# Nanobody edits against a Hymenobacter STAS domain protein

The target was a STAS domain-containing protein from Hymenobacter, possibly just one domain of it. Its site centred on the V78–C81 strand, flanked by helices and loops. The starting nanobody paired its CDR3 backbone with that strand, while CDR2 and the framework covered the target's A14–P20 loop.

Target: MSATLNSVGTSRPAISALTPIDLDTVDAIQAIRTLAQQPEHARSNFLVDCSQLKCLRSLGVSYVVSQLLLLHQSGSGVWLCNVSPVLKRCLKLLRLDSLFRSV

Starting nanobody: QVQLVETGGGLVQAGGSLRLSCAASGNILSINITGWFRQAPGKQRELVAAIATDGGTDYADSVKGRFTISRDNTKGSVYLQMNSLKPEDTAVYYCAAGRDEGWFIIVEYWGRGTQVTVSS

The predicted pose of the binder on its target:
């Protein structure tokens, strides 16, 4: 643990509102639109339970990652639980992949 | 691996207080954020409070001002002081821990939960 964790990480939305979302029943655009109807919570946090996601099996990891990125780009925090090893690896590689995409 | 054990739950009258404790063991350097979730019967699990290893804290709006999360840096234990309890705070409370990876937070470890019941 390091006192520099704040200096390494980017600013994050507060967790004052954490909205559970089931990506099998709503997509990120629907979730963002619904939250925007409540301006006080427009930049809230989403909790995504990744266990037994049918869309992960049927649409693949790239679909799930794109949905999570859409949530993040809306200014919301993204909290994940029950993340499979494959999905975790893909999410972690995205931070390193931004360096390679500039080539 | 990290194991989380909750204690301190119980039955309390409205307006009362409880203090929950979460003991972490194992590879605790692999985690940098710990929080409390709760789940009432028939409801979805919700985050109540979280604390980063650097001391940053945050709270759900429904508990802000009444609940305080804290961490013992020496033991790595995390506490939730719950004051001015209401019947709607009745739930199973789970300690959870994981890593803040920047644009996302992964919650990797869960305790078994401890029941908090607030009678009117």
């Amino acid at each position: 643990m390091s006192a520099t964790l704040n200096s390494v990480g980017t600013s994050r939305p507060a967790i004052s509102a954490l909205t559970p979302i089931d990506l099998d029943t709503v997509d990120a655009i629907q979730a963002i639109r619904t939250l925007a109807q409540q301006p006080e919570h427009a930049r809230s946090n989403f909790l995504v339970d990744c266990s037994q996601l049918k869309c992960l099996r049927s649409l693949g990891v790239s679909y799930v990652v794109s949905q999570l990125l859409l949530l993040h780009q809306s200014g919301s925090g993204v909290w994940l639980c029950n993340v499979s090893p494959v999905l975790k690896r893909c999410l972690k590689l995205l931070r390193l992949d931004s360096l390679f995409r500039s080539v | 691996q990290v194991q989380l054990v909750e204690t301190g739950g119980g039955l309390v009258q409205a307006g009362g207080s409880l203090r929950l404790s979460c003991a972490a063991s194992g590879n605790i350097l692999s985690i940098n954020i710990t929080g409390w979730f709760r789940q009432a019967p028939g409801k979805q699990r919700e985050l109540v409070a979280a604390i980063a290893t650097d001391g940053g804290t945050d709270y759900a709006d429904s508990v802000k001002g009444r609940f305080t999360i804290s961490r013992d840096n020496t033991k790595g234990s995390v506490y939730l002081q719950m004051n001015s309890l209401k019947p709607e705070d009745t739930a199973v409370y789970y300690c959870a821990a994981g890593r803040d990876e920047g644009w996302f937070i992964i919650v990797e470890y869960w305790g078994r939960g401890t029941q908090v019941t607030v009678s009117s």

All structures were predicted, and effects on binding were computed from them rather than measured. Numbering runs sequentially along each chain, not by an antibody scheme, and edits always refer to the binder.

## The strand and the W79 face

The first mutant was V107Y in CDR3, where valine lay against target W79 and C81 and made a backbone hydrogen bond with L80. Compared with the starting design, it was predicted to reduce affinity sharply. No reliable pose emerged, perhaps because a bulky ring crowded the paired strands.

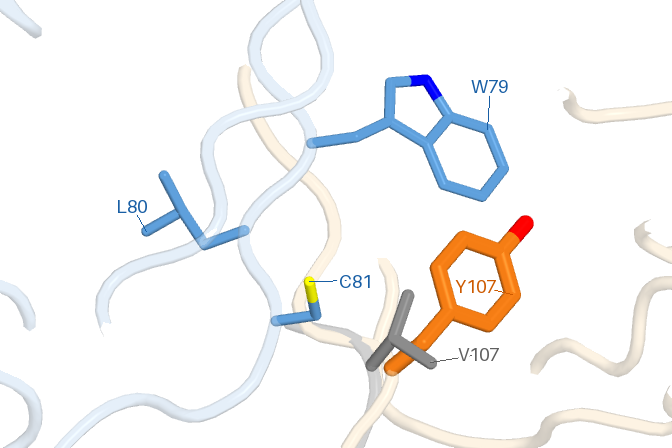
V107Y laid onto the earlier pose by target W79, L80 and C81, with the old side chain gray, the new one orange and the target blue. Here and below, any dashes link polar atoms that lie close in one sampled model; the discussion ignores those that don't recur across predictions.

Next came Y59N, V107W and E108Q. Y59 had grazed target I15 and S16, V107 sat on the strand, and E108 formed a salt bridge with target K88. The change hurt predicted binding badly, leaving the placement uncertain. Crowding at 107 and the lost charge were both plausible causes.

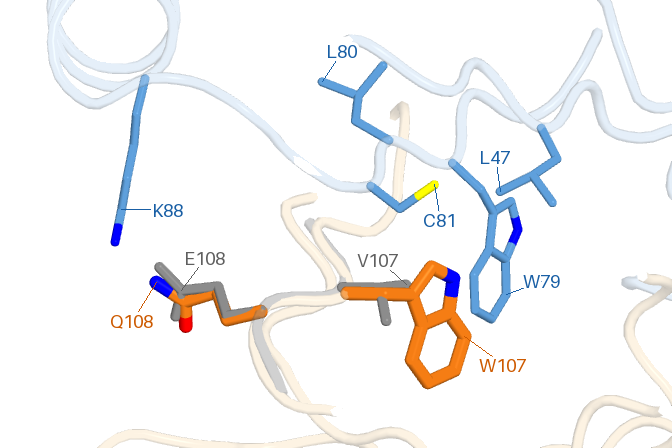
V107W and E108Q laid onto the earlier pose near target W79, L80, C81 and K88.

A50Y replaced a CDR2 alanine that scarcely reached target I15 and W79. There was reason to expect stronger binding, and this became the running best. Tyrosine packed against both residues, probably filling spare room. The pose also shifted, bringing binder F37 onto target L18 and moving binder W103 from target L68 and L91 toward S98.

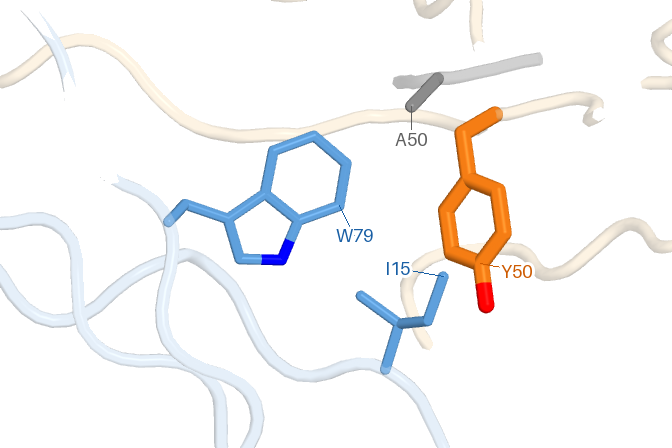
A50Y beside target I15 and W79.

## CDR3, the helices and the R95–L99 loop

One mutant combined I33L, W103Q and I105W. I33 had brushed target W79, W103 lay against target L69, H72, L94, R95 and S98, and I105 paired with the strand and touched W79. Predicted binding fell far below the running best, with no dependable pose. Losing the ring at 103 or forcing one in at 105 could have been responsible.

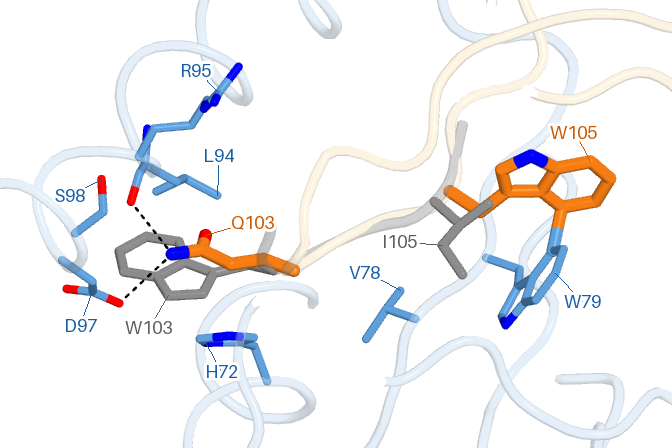
W103Q and I105W near target H72, V78, W79 and R95.

I33L was also tried with E101T and V107L. E101 had formed a salt bridge with target K92, while V107, and more faintly I33, touched W79. Modeling suggested that the binder gained affinity, and all three edits were carried forward. Both leucines packed on W79. T101 hydrogen-bonded to the backbone of target L96 and lay against D97 and S98, while binder R99 reached the D97 backbone. A small polar residue may have let CDR3 settle against this loop, though no edit was isolated.

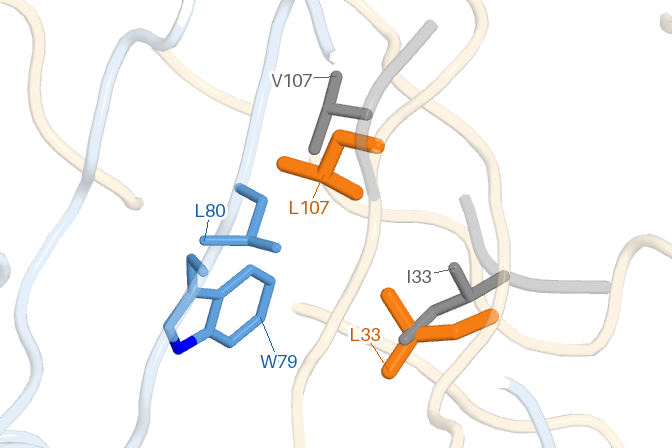
V107L and I33L with target W79 and L80.

G102R, W103Y and I105V altered a glycine skimming target H72 and L99, a tryptophan on target L69, H72 and L96, and the strand-paired isoleucine. When they were introduced, predicted binding was essentially unchanged, so the running best stood. R102 made only glancing contacts, Y103 held H72 and L96, and V105 kept the strand pairing. The smaller side chains apparently did much the same jobs.

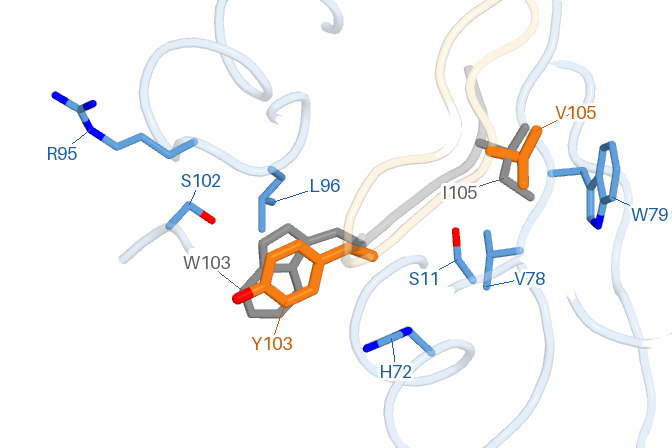
W103Y and I105V near target H72, V78, W79 and L96.

T101E, G102S and L107F changed the threonine on the target's L96–S98 stretch, the neighbouring glycine, and the leucine on target W79. The set was predicted to reduce affinity and was dropped. F107 kept the strand contacts, but the pose moved and the hydrogen bonds to target L96 and D97 disappeared. Binder R99 ended up near target K88 and K92, where like charges may have repelled.

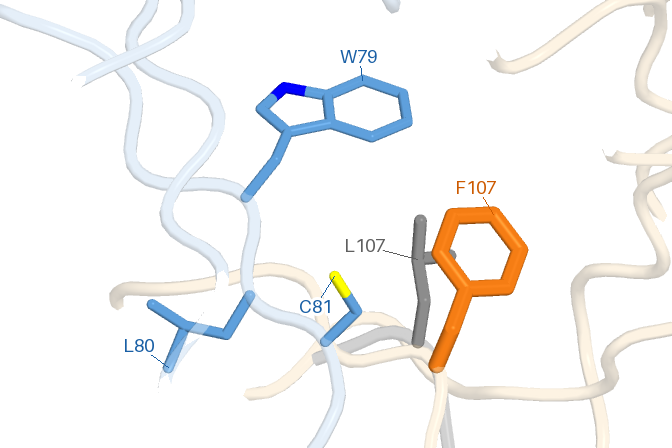
L107F by target W79, L80 and C81.

## The hydrophobic pocket and its surroundings

F104Y came with L107F and E108D. F104 had filled a pocket of target L68, L69, V78, L80, L91 and L96, with L107 on W79 and E108 paired with K88. The change hurt modelled binding severely. D108 kept the salt bridge and F107 the strand contacts, but in the shifted pose Y104 reached only V78, L80 and L91. Its hydroxyl may have suited the greasy pocket poorly, although the other edits could have contributed.

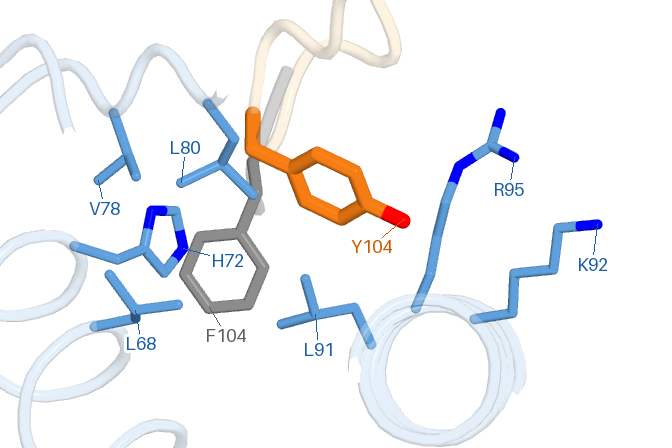
F104Y among target L68, V78, L80 and L91.

F104L changed the same pocket residue alone. There was reason to expect much weaker binding, so phenylalanine stayed. Leucine touched target V78, L80 and L91 but lost L68, L69 and L96. Hydrophobicity alone seemed insufficient, since the ring had spanned the pocket.

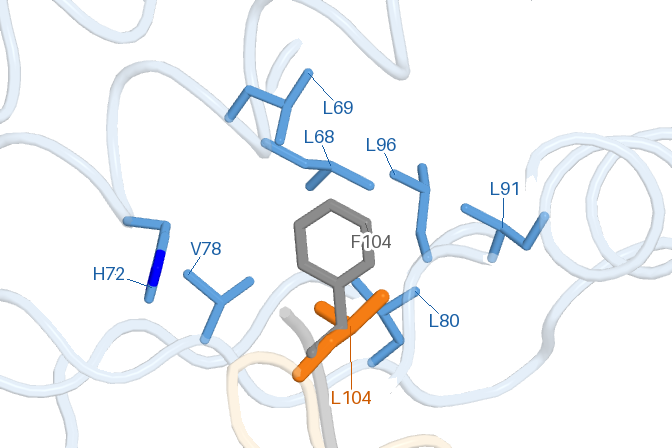
F104L among target L68, L69, V78, L80, L91 and L96.

Y50A, D58N and T101S replaced the tyrosine on target I15 and W79, an aspartate against I15, and the threonine bonded to target L96. Expected binding was far down against the running best. S101 preserved threonine's contacts, but A50 left I15 and W79, and N58 moved to target L18, which binder L47 lost. Rearrangement around CDR2 was a possible cause, though the contacts did not single out an edit.

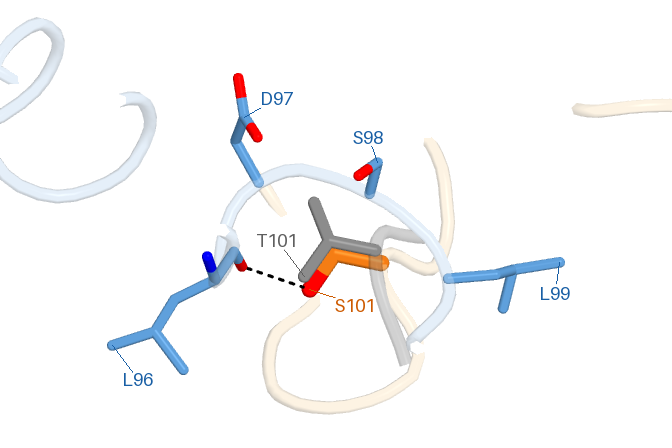
T101S beside target L96, D97, S98 and L99.

Y59L, F104E and L107Q altered a light contact with target I15, the pocket phenylalanine and the leucine on target W79. Modeling suggested that the binder lost much of its affinity, and it could not be placed reliably. Burying a carboxylate among leucines would be costly, and glutamine probably made a poorer partner for W79.

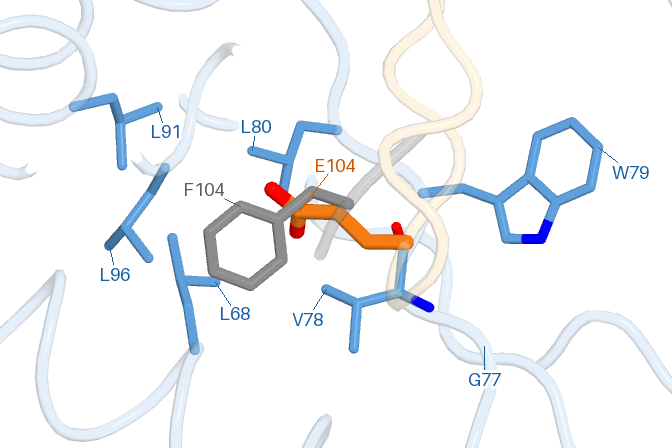
F104E laid onto the earlier pose among target L68, V78, L80, L91 and L96.

## CDR2, CDR1 and the flanks of the strand

Y50A, T101E and L107V restored three starting residues, replacing side chains that touched target I15, W79 and the L96–S98 stretch. When they were introduced, predicted binding weakened, and the mutant was set aside. E101 returned to target K92, V107 kept the strand contacts, and A50 only grazed I15. The pose shifted and binder F104 lost target L68 and L69, suggesting that the salt bridge did not make up for looser packing.

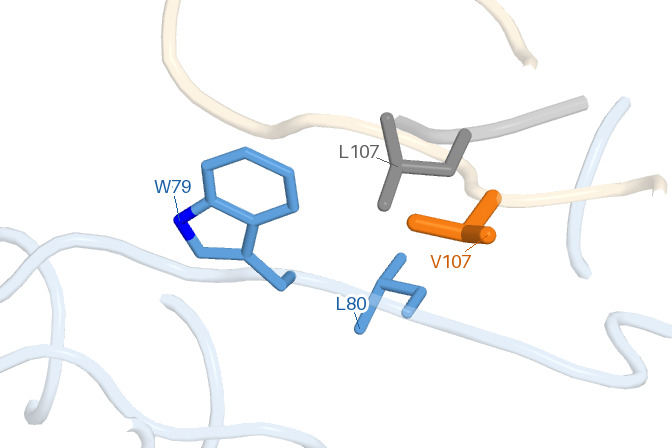
L107V with target W79 and L80.

G56R, R99K and I105V followed. G56 had no steady contact, R99 hydrogen-bonded to the backbone of target D97, and I105 paired with target V78 and L80 while touching W79. The trio was predicted to enhance affinity and became the running best. R56 found no steady partner, K99 merely brushed D97 and S98, and V105 kept isoleucine's contacts. The contacts did not explain the gain.

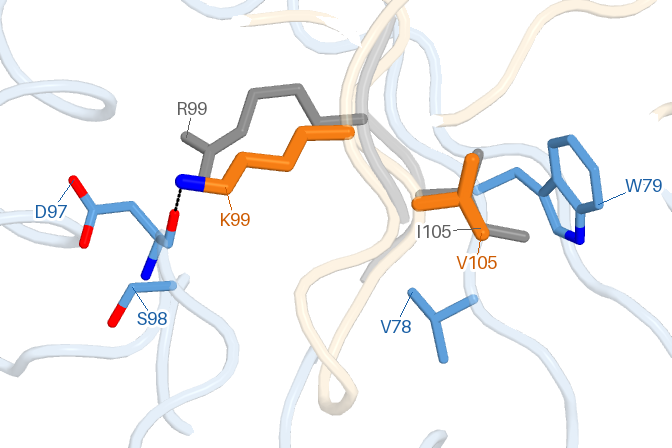
I105V and R99K near target V78, W79, D97 and S98.

Y50P, L107G and E108D changed two residues resting on target W79 and the partner of target K88. The change hurt predicted binding greatly, and no trustworthy pose resulted. Proline and glycine both tend to destabilize strands, and here they would also have reduced the cover over W79.

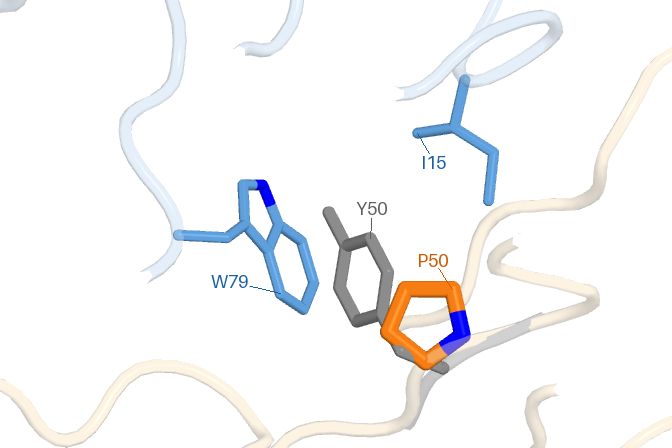
Y50P laid onto the earlier pose by target I15 and W79.

Y50W, R56G and T57N replaced the tyrosine on target I15 and W79 and two CDR2 residues without steady contacts. There was reason to expect weaker binding, so none was kept. W50 held both partners and added target R12, which also formed a salt bridge with binder D54, while G56 and N57 remained unengaged. These added contacts left the loss unexplained.

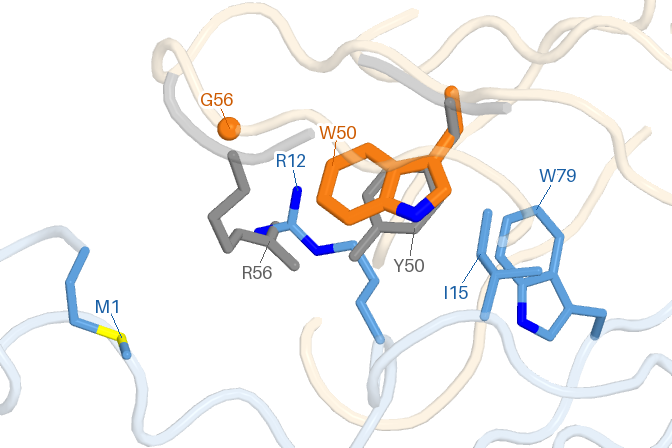
Y50W and R56G with target R12, I15 and W79.

Y50A alone removed the ring from target I15 and W79. Predicted binding was about flat against the running best, which was retained. Alanine scarcely reached either residue. Tyrosine had helped earlier but seemed dispensable here, perhaps because the edited CDR3 now held the pose.

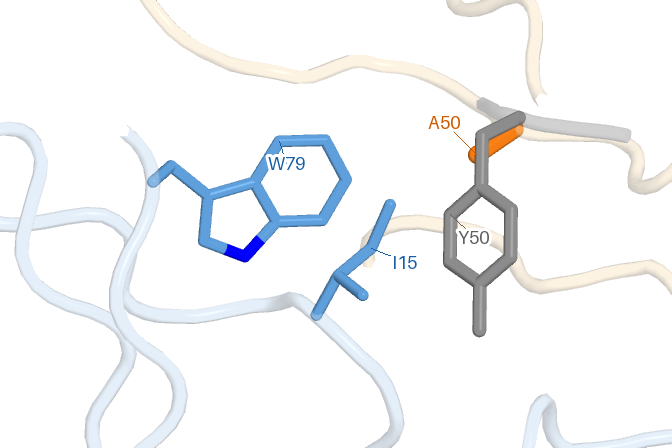
Y50A beside target I15 and W79.

I28T changed a CDR1 residue with no steady target contact. Modeling suggested that the binder retained its affinity, and the edit was not adopted. Threonine also made no steady contact, as expected for a position outside the interface.

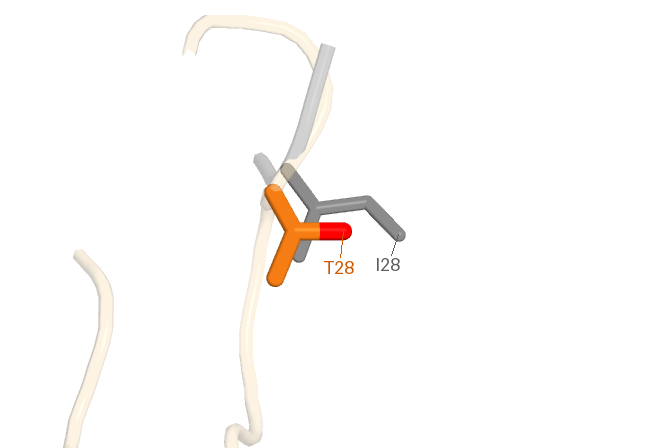
I28T, with no target residue close enough to be drawn.

## The complex as a whole

The best design carried I33L, A50Y, G56R, R99K, E101T, I105V and V107L. It was predicted to bind far better than the start, with a confidently modelled interface.

Final nanobody: QVQLVETGGGLVQAGGSLRLSCAASGNILSINLTGWFRQAPGKQRELVAYIATDGRTDYADSVKGRFTISRDNTKGSVYLQMNSLKPEDTAVYYCAAGKDTGWFVILEYWGRGTQVTVSS

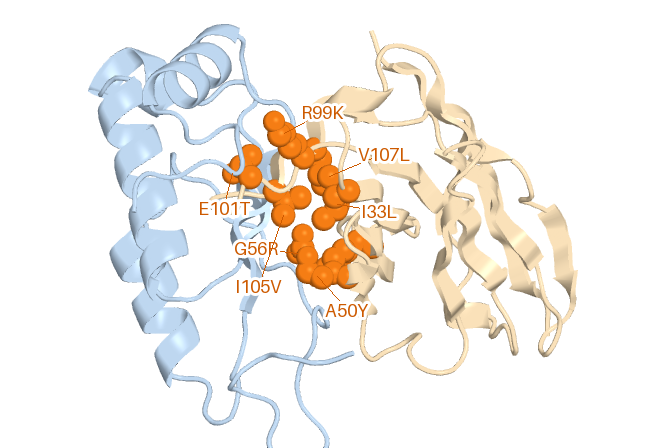
The final complex, with the target pale blue, the binder pale orange and side chains differing from the start as orange spheres.

## What the target wants

The predictions favored a CDR3 that paired with target V78 and L80 through the backbones of binder 105 and 107. Medium aliphatic side chains suited both positions beside target W79: valine or isoleucine at 105, leucine or valine at 107. The clearest requirement was phenylalanine at binder 104, spanning the target's leucine-rich pocket.

Around this core, the favored designs had an aromatic at binder 103 against target H72 and L96, threonine at 101 on the L96–S98 loop, and glutamate at 108 facing K88, though none was tested alone. Binder L33, F37, L47 and Y50 covered target I15, L18 and W79, with Y50 helpful early and optional later.

The predictions argued against leucine at 104 and tyrosine at 107. With less certainty, because these came in combinations, they also disfavored polar or charged groups at 104, tryptophan at 105, other rings, glutamine or glycine at 107, and proline at 50.